Side-chain changes in a minibinder against archaeal Cmr5

The starting design is a helical minibinder of 89 residues, modelled against a mostly helical face of the archaeal CRISPR type III-B/RAMP module-associated protein Cmr5.

Target sequence: MQSFSKILLNKQYARIGDGVSNLIYSLALFTATGEVKKTKLPGSILATALKASGLRSRLPSRQDKYGLSDAAEALIGYAWLKGKIEIKDVAISIASLINSKVPLKDNFENLVLGFTLLLKKVVEELSKEVE

Starting binder sequence: SLLARLLKNVKYFADLSEDEIDYIIDIIKEEAKKEGFSTSHLDSIREMLKLMARAMRANPANAKKIEKLAKKGGTSDEDLKKALEKLAQ

A model of the two together, with the target as the first chain:
């Protein structure tokens, strides 16, 4: 396995992870609410999840919010390519954290928690391969 | 309910220490305030996550009991909390 620092900075993995993350997000919204419209996962959710998962220390210190979001997407993209993410299962888990009785804007912390847990699980699964 | 939703995700919480839970919640609170989002229920989430972590630490077999509690319909958050407090002893 490549080092986490190398994975987190890989632009191609980030492009793949952008697609994977948004599919997870759209499926989670559909599962929780019965509807999905054209939506995009806010970068602030992924950036916050990266910080909360403890991965910021693996990055150069001058990363801004967009760099942190890209790093989260890179990890998600890499993990999906390695077969460590079942998109439907992850979407169901995140959907279970969404409060469908409030507007989506009031679900920021629930979505951040869901993606934080995904990132921590991915790190755990990928760390098993080092051995 | 919030607790029922958290209980459905118990497998992701089993490896979290109470210190890790505090770190995660504190980061989320800080960033939610910067983005102008409400943080009003994050302390309830923190309390519930810590209770789940204590229950899992008391007996790893509690994971299956917690999953069963999460699947029960009609159980209030207060009843779920009391059940978790008993498991955490």
């Amino acid at each position: 396995m490549q080092s986490f620092s190398k994975i987190l900075l890989n632009k191609q993995y980030a492009r793949i992870g952008d697609g994977v993350s948004n599919l997870i997000y759209s499926l989670a919204l559909f599962t929780a609410t019965g509807e999905v419209k054209k939506t995009k996962l806010p970068g602030s959710i992924l950036a916050t999840a990266l910080k909360a998962s403890g991965l910021r220390s693996r990055l150069p210190s001058r990363q801004d919010k967009y760099g942190l979001s890209d790093a989260a997407e890179a990890l998600i993209g890499y993990a999906w390519l390695k077969g460590k993410i079942e998109i439907k299962d992850v979407a169901i888990s995140i959907a279970s954290l969404i409060n469908s009785k409030v507007p989506l804007k009031d679900n920021f912390e629930n979505l951040v928690l869901g993606f934080t847990l995904l990132l921590k699980k991915v790190v755990e699964e990928l760390s098993k391969e080092v051995e | 309910s919030l607790l029922a939703r958290l209980l459905k995700n118990v497998k992701y919480f089993a490896d979290l220490s109470e210190d890790e839970i505090d770190y995660i919640i504190d980061i989320i609170k800080e960033e939610a305030k910067k983005e102008g989002f409400s943080t009003s229920h994050l302390d309830s989430i923190r309390e519930m996550l810590k209770l789940m972590a204590r229950a899992m630490r008391a007996n790893p077999a509690n994971a299956k009991k917690i999953e069963k509690l999460a699947k029960k319909g009609g159980t209030s958050d207060e009843d779920l909390k009391k059940a978790l407090e008993k498991l955490a002893q």

In binder helix 1, Arg5, Lys8 and Asn9 gather around target Ser96, while Tyr12 and Phe13 lie against target Leu117. Helix 2 runs from a salt bridge between binder Glu20 and target Lys120, past target Ala52 and Leu113, to another between binder Glu31 and target Lys51. The following loop and helix 3 meet target Phe108 and Glu109.

All structures and binding effects here are computed and would need testing by experiment. Every edit is to the binder, and each mutant is compared with the parent sequence, meaning the leading design at that point.

Mutant 1. F13H replaces a helix 1 phenylalanine that rests against target Leu117. Predicted binding is essentially unchanged, and the parent sequence stays. The histidine only grazes Leu117, binder Tyr12 loses that leucine, and binder Ile45 gains contact with target Leu113. Since a smaller, more polar ring does about as well, the phenylalanine's hydrophobic contact probably contributes little.

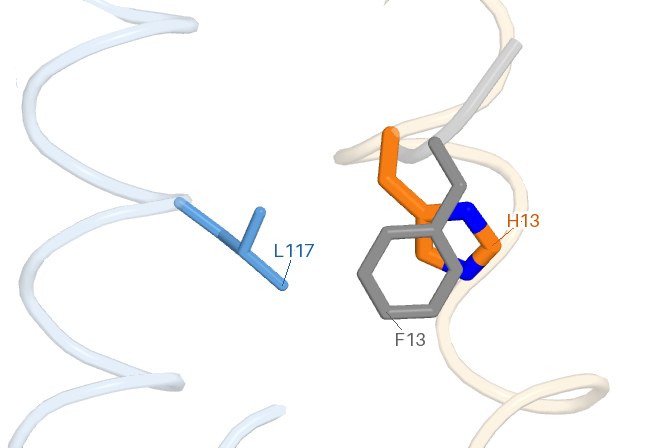
F13H beside target Leu117, with the old side chain in gray, the new one in orange and target residues in blue. Only one of the repeated predictions is pictured each time, with dashes for its possible hydrogen bonds; the text follows the consensus of the predictions, so the two can differ.

Mutant 2. I28Y changes a helix 2 isoleucine that fits against target Glu109, Val112 and Leu113. The mutant is expected to be a much weaker binder and is dropped. The model cannot place it reliably, so its contacts are unknown. A long, rigid ring plausibly does not fit a site that accommodates a compact, branched side chain.

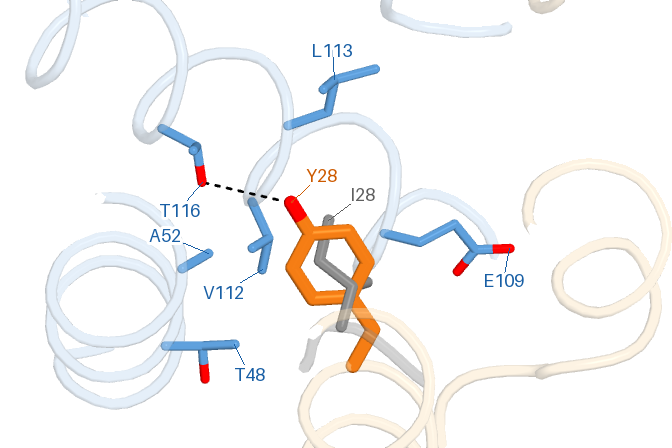
I28Y with target Glu109, Val112, Leu113 and their neighbors.

Mutant 3. R5W alters the helix 1 arginine that hydrogen-bonds to the backbone of target Ser96 and touches both Ser96 and Leu97. The edit is predicted to diminish binding sharply and is not kept. No dependable arrangement of the complex emerges. Tryptophan offers hydrophobic surface, but it probably cannot reproduce the flexible reach and hydrogen bonding of arginine.

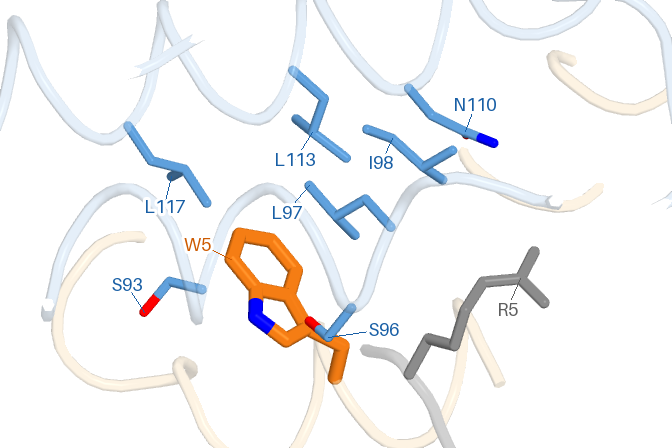
R5W near target Ser93, Ser96 and Leu97.

Mutant 4. E31L removes a helix 2 glutamate that touches target Thr48 and forms a salt bridge with Lys51. This mutant comes out far behind in the prediction and is discarded. Its position on the target is uncertain, but a purely hydrocarbon side chain may be a poor neighbor for the threonine hydroxyl and the charged lysine.

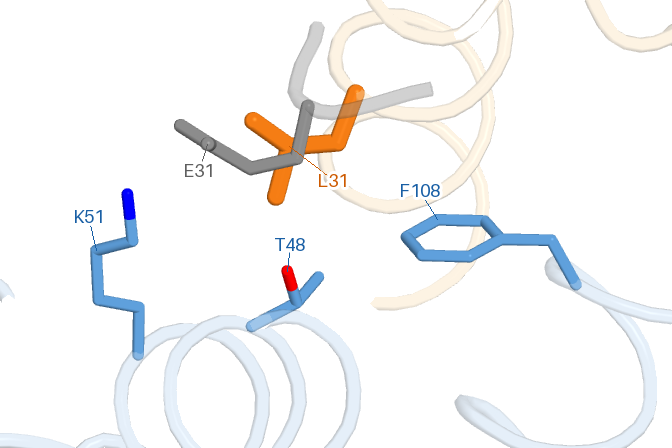
E31L among target Thr48, Lys51 and Phe108.

Mutant 5. F13V puts a small, branched residue in place of the phenylalanine lying on target Leu117. Predicted binding is greatly improved, and this mutant becomes the parent sequence. Val13 itself has no lasting contact with the target. Elsewhere, binder Asp15 gains a salt bridge with target Lys121, and binder Ala32 leaves target Phe108. The benefit seems indirect: removing the ring altogether, which histidine did not do, may let helix 1 settle more favorably.

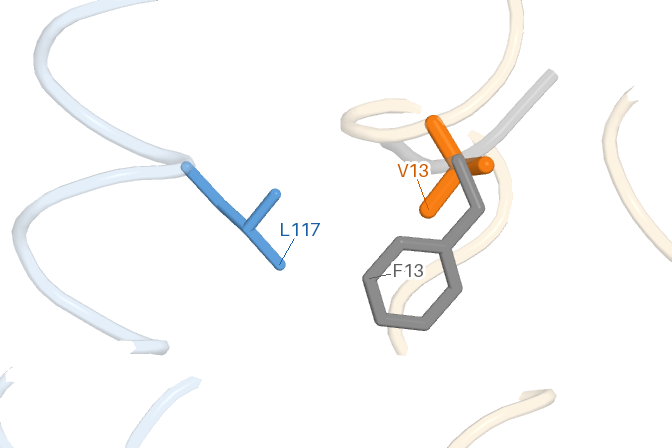
F13V beside target Leu117.

Mutant 6. I28L swaps the isoleucine against target Glu109, Val112 and Leu113 for its isomer. The mutant is markedly inferior by the score, so Ile28 stays. Leucine retains Val112 and Leu113 but misses Glu109, and binder Phe37 loses a contact that the parent makes with target Lys105. Leucine branches one carbon farther from the backbone, so this result and I28Y together suggest that the site requires a particular shape as well as hydrophobicity.

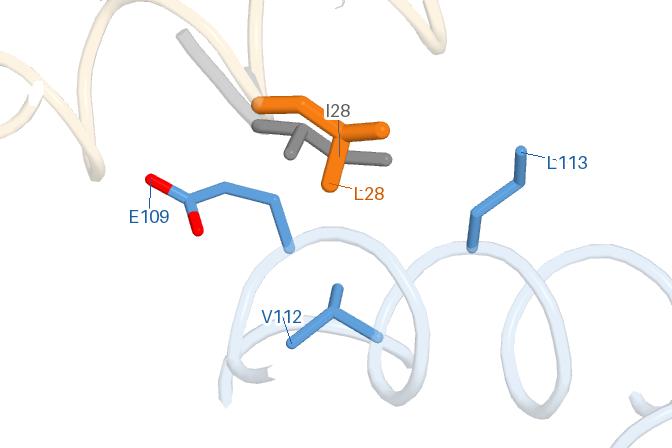
I28L against target Glu109, Val112 and Leu113.

Mutant 7. Y12M replaces the helix 1 tyrosine that spans target Ser93, Leu117 and Lys121. A much weaker binder is expected, and the edit is set aside. Methionine reaches only target Leu117 and Leu118. Binder Arg5 loses its hydrogen bond to the Ser96 backbone, binder Asn9 loses contact with Ser93, and the Asp15 salt bridge disappears. Contacts gained with target Leu97 and Phe108 do not compensate. The broad tyrosine ring probably steadies helix 1 in a way that a flexible chain cannot.

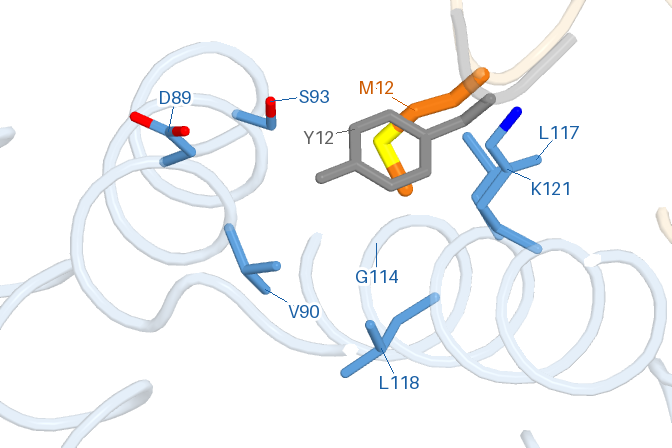
Y12M with target Ser93, Leu117, Leu118 and Lys121.

Mutant 8. K11E + E31A changes binder Lys11, whose backbone hydrogen-bonds to target Lys121, and Glu31, which now touches target Thr48 and Phe108 while pairing with Lys51. Predicted binding is reduced, and neither edit is retained. Glu11 only brushes Lys121, and the Asp15 salt bridge to that lysine is lost. Ala31 keeps Thr48 and Phe108 but cannot pair with Lys51, while binder Glu35 gains contact with Phe108. Polar interactions vanish at both sites, so either edit could be responsible.

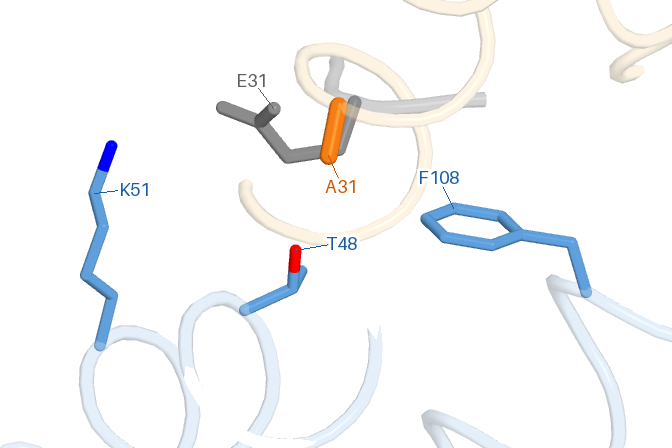
E31A among target Thr48, Lys51 and Phe108.

Mutant 9. E31V + L49I alters the same glutamate, next to target Thr48, Lys51 and Phe108, along with a helix 3 leucine that just reaches target Leu113. The pair is predicted to diminish binding greatly and is not adopted. Ile49 sits more fully against Leu113, but Val31 keeps only Thr48. Minor contacts shift elsewhere, and the Asp15 salt bridge is again absent. The result fits a preference for polarity at position 31, although the change in helix 3 may share the blame.

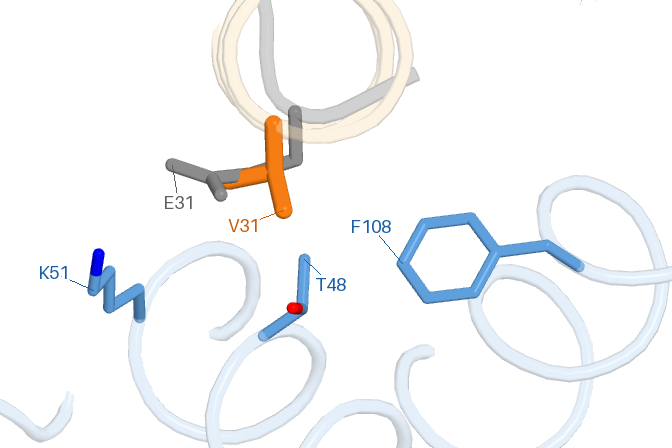
E31V among target Thr48, Lys51 and Phe108.

Mutant 10. Y23F + A63E removes the hydroxyl from a helix 2 tyrosine lying on target Ala52 and adds a charge in helix 4, where Ala63 makes no regular target contact. The mutant comes out about level in the prediction, leaving the parent sequence in place. Phe23 still covers Ala52, Glu63 stays clear of the target, and binder Ala32 regains target Phe108. Unless the edits offset each other, the hydroxyl appears dispensable.

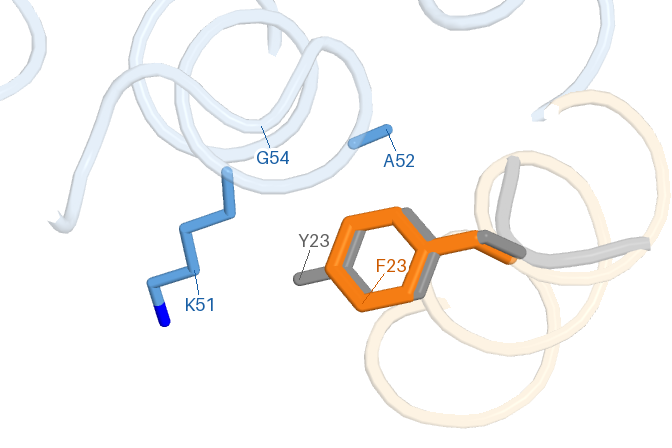
Y23F near target Lys51, Ala52 and Gly54.

Mutant 11. F37Y adds a hydroxyl to the loop phenylalanine that contacts target Lys105, Asp106 and Phe108. Predicted binding is about the same, and the edit is not carried forward. Tyr37 touches only Phe108, which binder Ala32 also reaches. The hydroxyl finds no hydrogen-bonding partner, and the lost contacts with Lys105 and Asp106 seem to matter little.

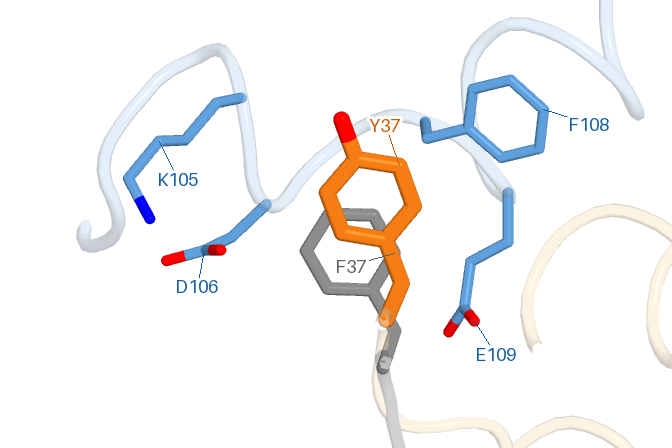
F37Y with target Lys105, Asp106, Phe108 and Glu109.

Mutant 12. R5E + F37I reverses the charge of the arginine hydrogen-bonded to target Ser96 and replaces the loop ring beside target Lys105, Asp106 and Phe108. This mutant is far inferior by the score and is rejected. The prediction settles on no reliable binding geometry. Glutamate cannot donate arginine's hydrogen bond to the target backbone, and R5W also makes position 5 a reasonable suspect, but the effect of Ile37 cannot be separated out.

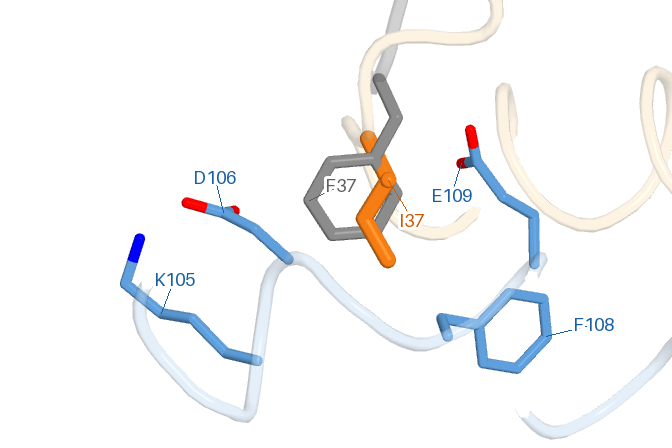
F37I with target Lys105, Asp106, Phe108 and Glu109.

Mutant 13. L49E introduces a charge at the helix 3 leucine that lightly touches target Leu113. Predicted binding is severely reduced, so Leu49 remains. Glu49 skims target Leu113 and Leu117, and binder Glu35 picks up target Phe108, but binder Asn9 loses its contact and hydrogen bond with target Ser93. A carboxylate among leucines is likely to be costly, because it gives up water without finding a polar partner. It may also disturb the binder's own core.

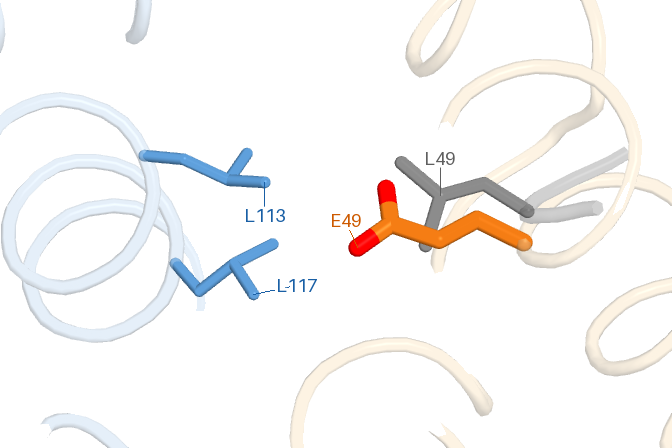
L49E near target Leu113 and Leu117.

Mutant 14. E35R reverses the charge of a helix 2 glutamate that, in the current parent sequence, has no persistent target contact. The edit is predicted to boost binding and joins F13V in the parent sequence. Arg35 lies against target Phe108. Its long chain and flat, positive tip are well suited to an aromatic ring, and the charge may also complement nearby target Asp106 and Glu109.

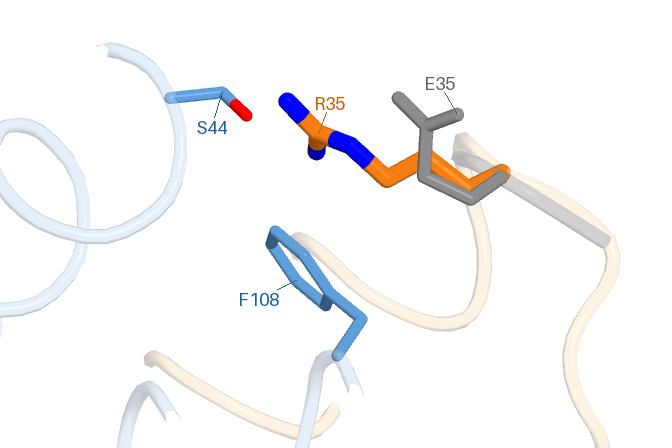
E35R with target Ser44 and Phe108.

Mutant 15. E20D + F37H shortens the acidic residue paired with target Lys120 and changes the loop phenylalanine, which now touches target Phe108 and Glu109. The mutant is expected to be a stronger binder, and both edits enter the parent sequence. Asp20 preserves the salt bridge. His37 gives up Phe108 but stays against Glu109 and hydrogen-bonds to it. That bond is an appealing explanation, although neither edit is tested alone.

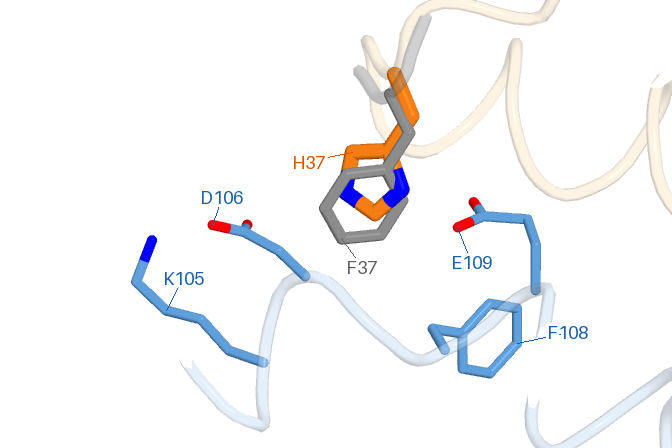
F37H with target Lys105, Asp106, Phe108 and Glu109.

Mutant 16. E31N + H37K replaces Glu31, which at this stage touches target Thr48 and Phe108 without pairing with Lys51, and the histidine bonded to target Glu109. Predicted binding is little changed, and the parent sequence stands. Asn31 keeps Thr48, Lys37 forms a salt bridge with target Asp106, and binder Arg35 forms one with Glu109. Binder Lys34 also moves away from the like charge of target Lys51. These gains may balance the losses, and the result suggests that position 31 can be neutral if it remains polar.

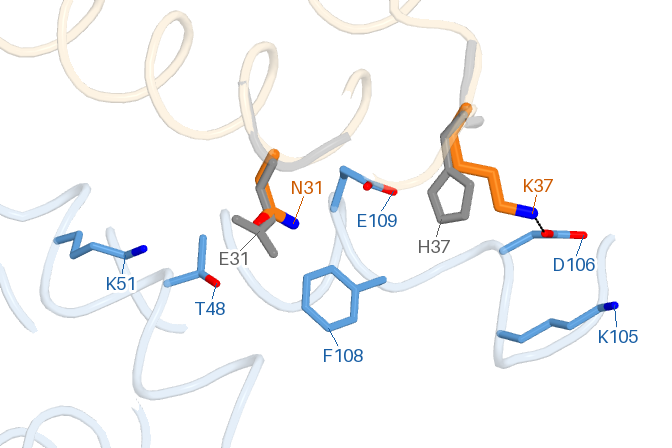
E31N + H37K with target Thr48, Lys51, Asp106 and Glu109.

Mutant 17. Y12L + Y23L replaces binder Tyr12, now against target Ser93, Leu117, Leu118 and Lys121, and binder Tyr23, against target Ala52. The mutant comes out behind in the prediction and is not kept. Leu12 holds only Leu117 and Lys121, while Leu23 makes glancing contact with target Ala52 and Gly54. Binder Lys11 loses its backbone hydrogen bond and Ile24 leaves Ala52, although Asp20 gains closer contact with Lys120. Leucine probably covers too little surface at one or both sites.

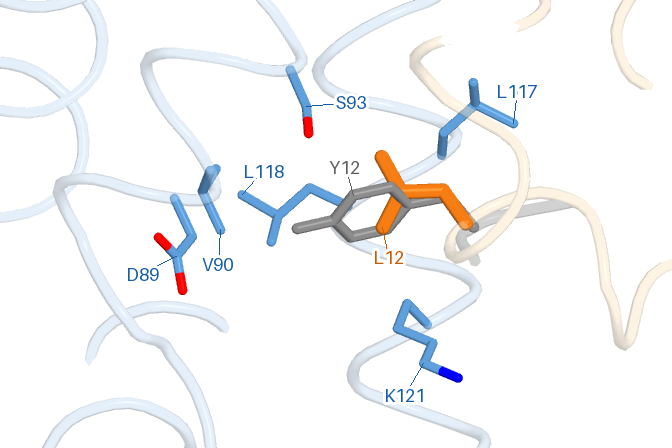
Y12L with target Ser93, Leu117, Leu118 and Lys121.

The best design overall is mutant 15, which carries F13V + E20D + E35R + F37H. It is predicted to bind far better than the starting design, and its interface is modelled with confidence.

Final binder sequence: SLLARLLKNVKYVADLSEDDIDYIIDIIKEEAKKRGHSTSHLDSIREMLKLMARAMRANPANAKKIEKLAKKGGTSDEDLKKALEKLAQ

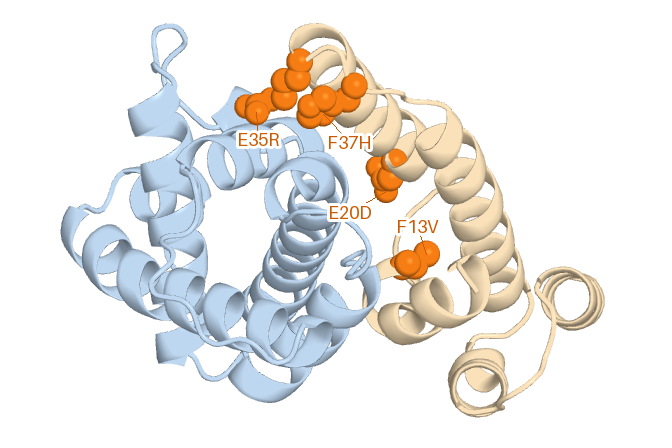
The whole final complex, with the target in pale blue, the binder in pale orange and the side chains that differ from the start as orange spheres.

Against Cmr5, the predictions favor a binder anchored by helices 1 and 2. Arg5 and Asn9 supply hydrogen bonds around target Ser93 and Ser96, the Tyr12 ring spans from Ser93 to Leu117 and Lys121, and Ile28 provides the shape that fits Glu109, Val112 and Leu113. Position 13 does best with a small valine, even without direct contact. Around this core, the favored designs keep an acid at position 20 for target Lys120, an aromatic ring at 23 over Ala52, and a polar residue at 31 beside Thr48. Near target Phe108 and the acidic Asp106 and Glu109, they have arginine at 35 and a hydrogen-bond donor, histidine or lysine, at 37.

The predictions disfavor replacing Arg5, removing the ring at 12, changing size or branching at 28, making 31 hydrophobic, or placing a charge at 49 beside the target's leucines.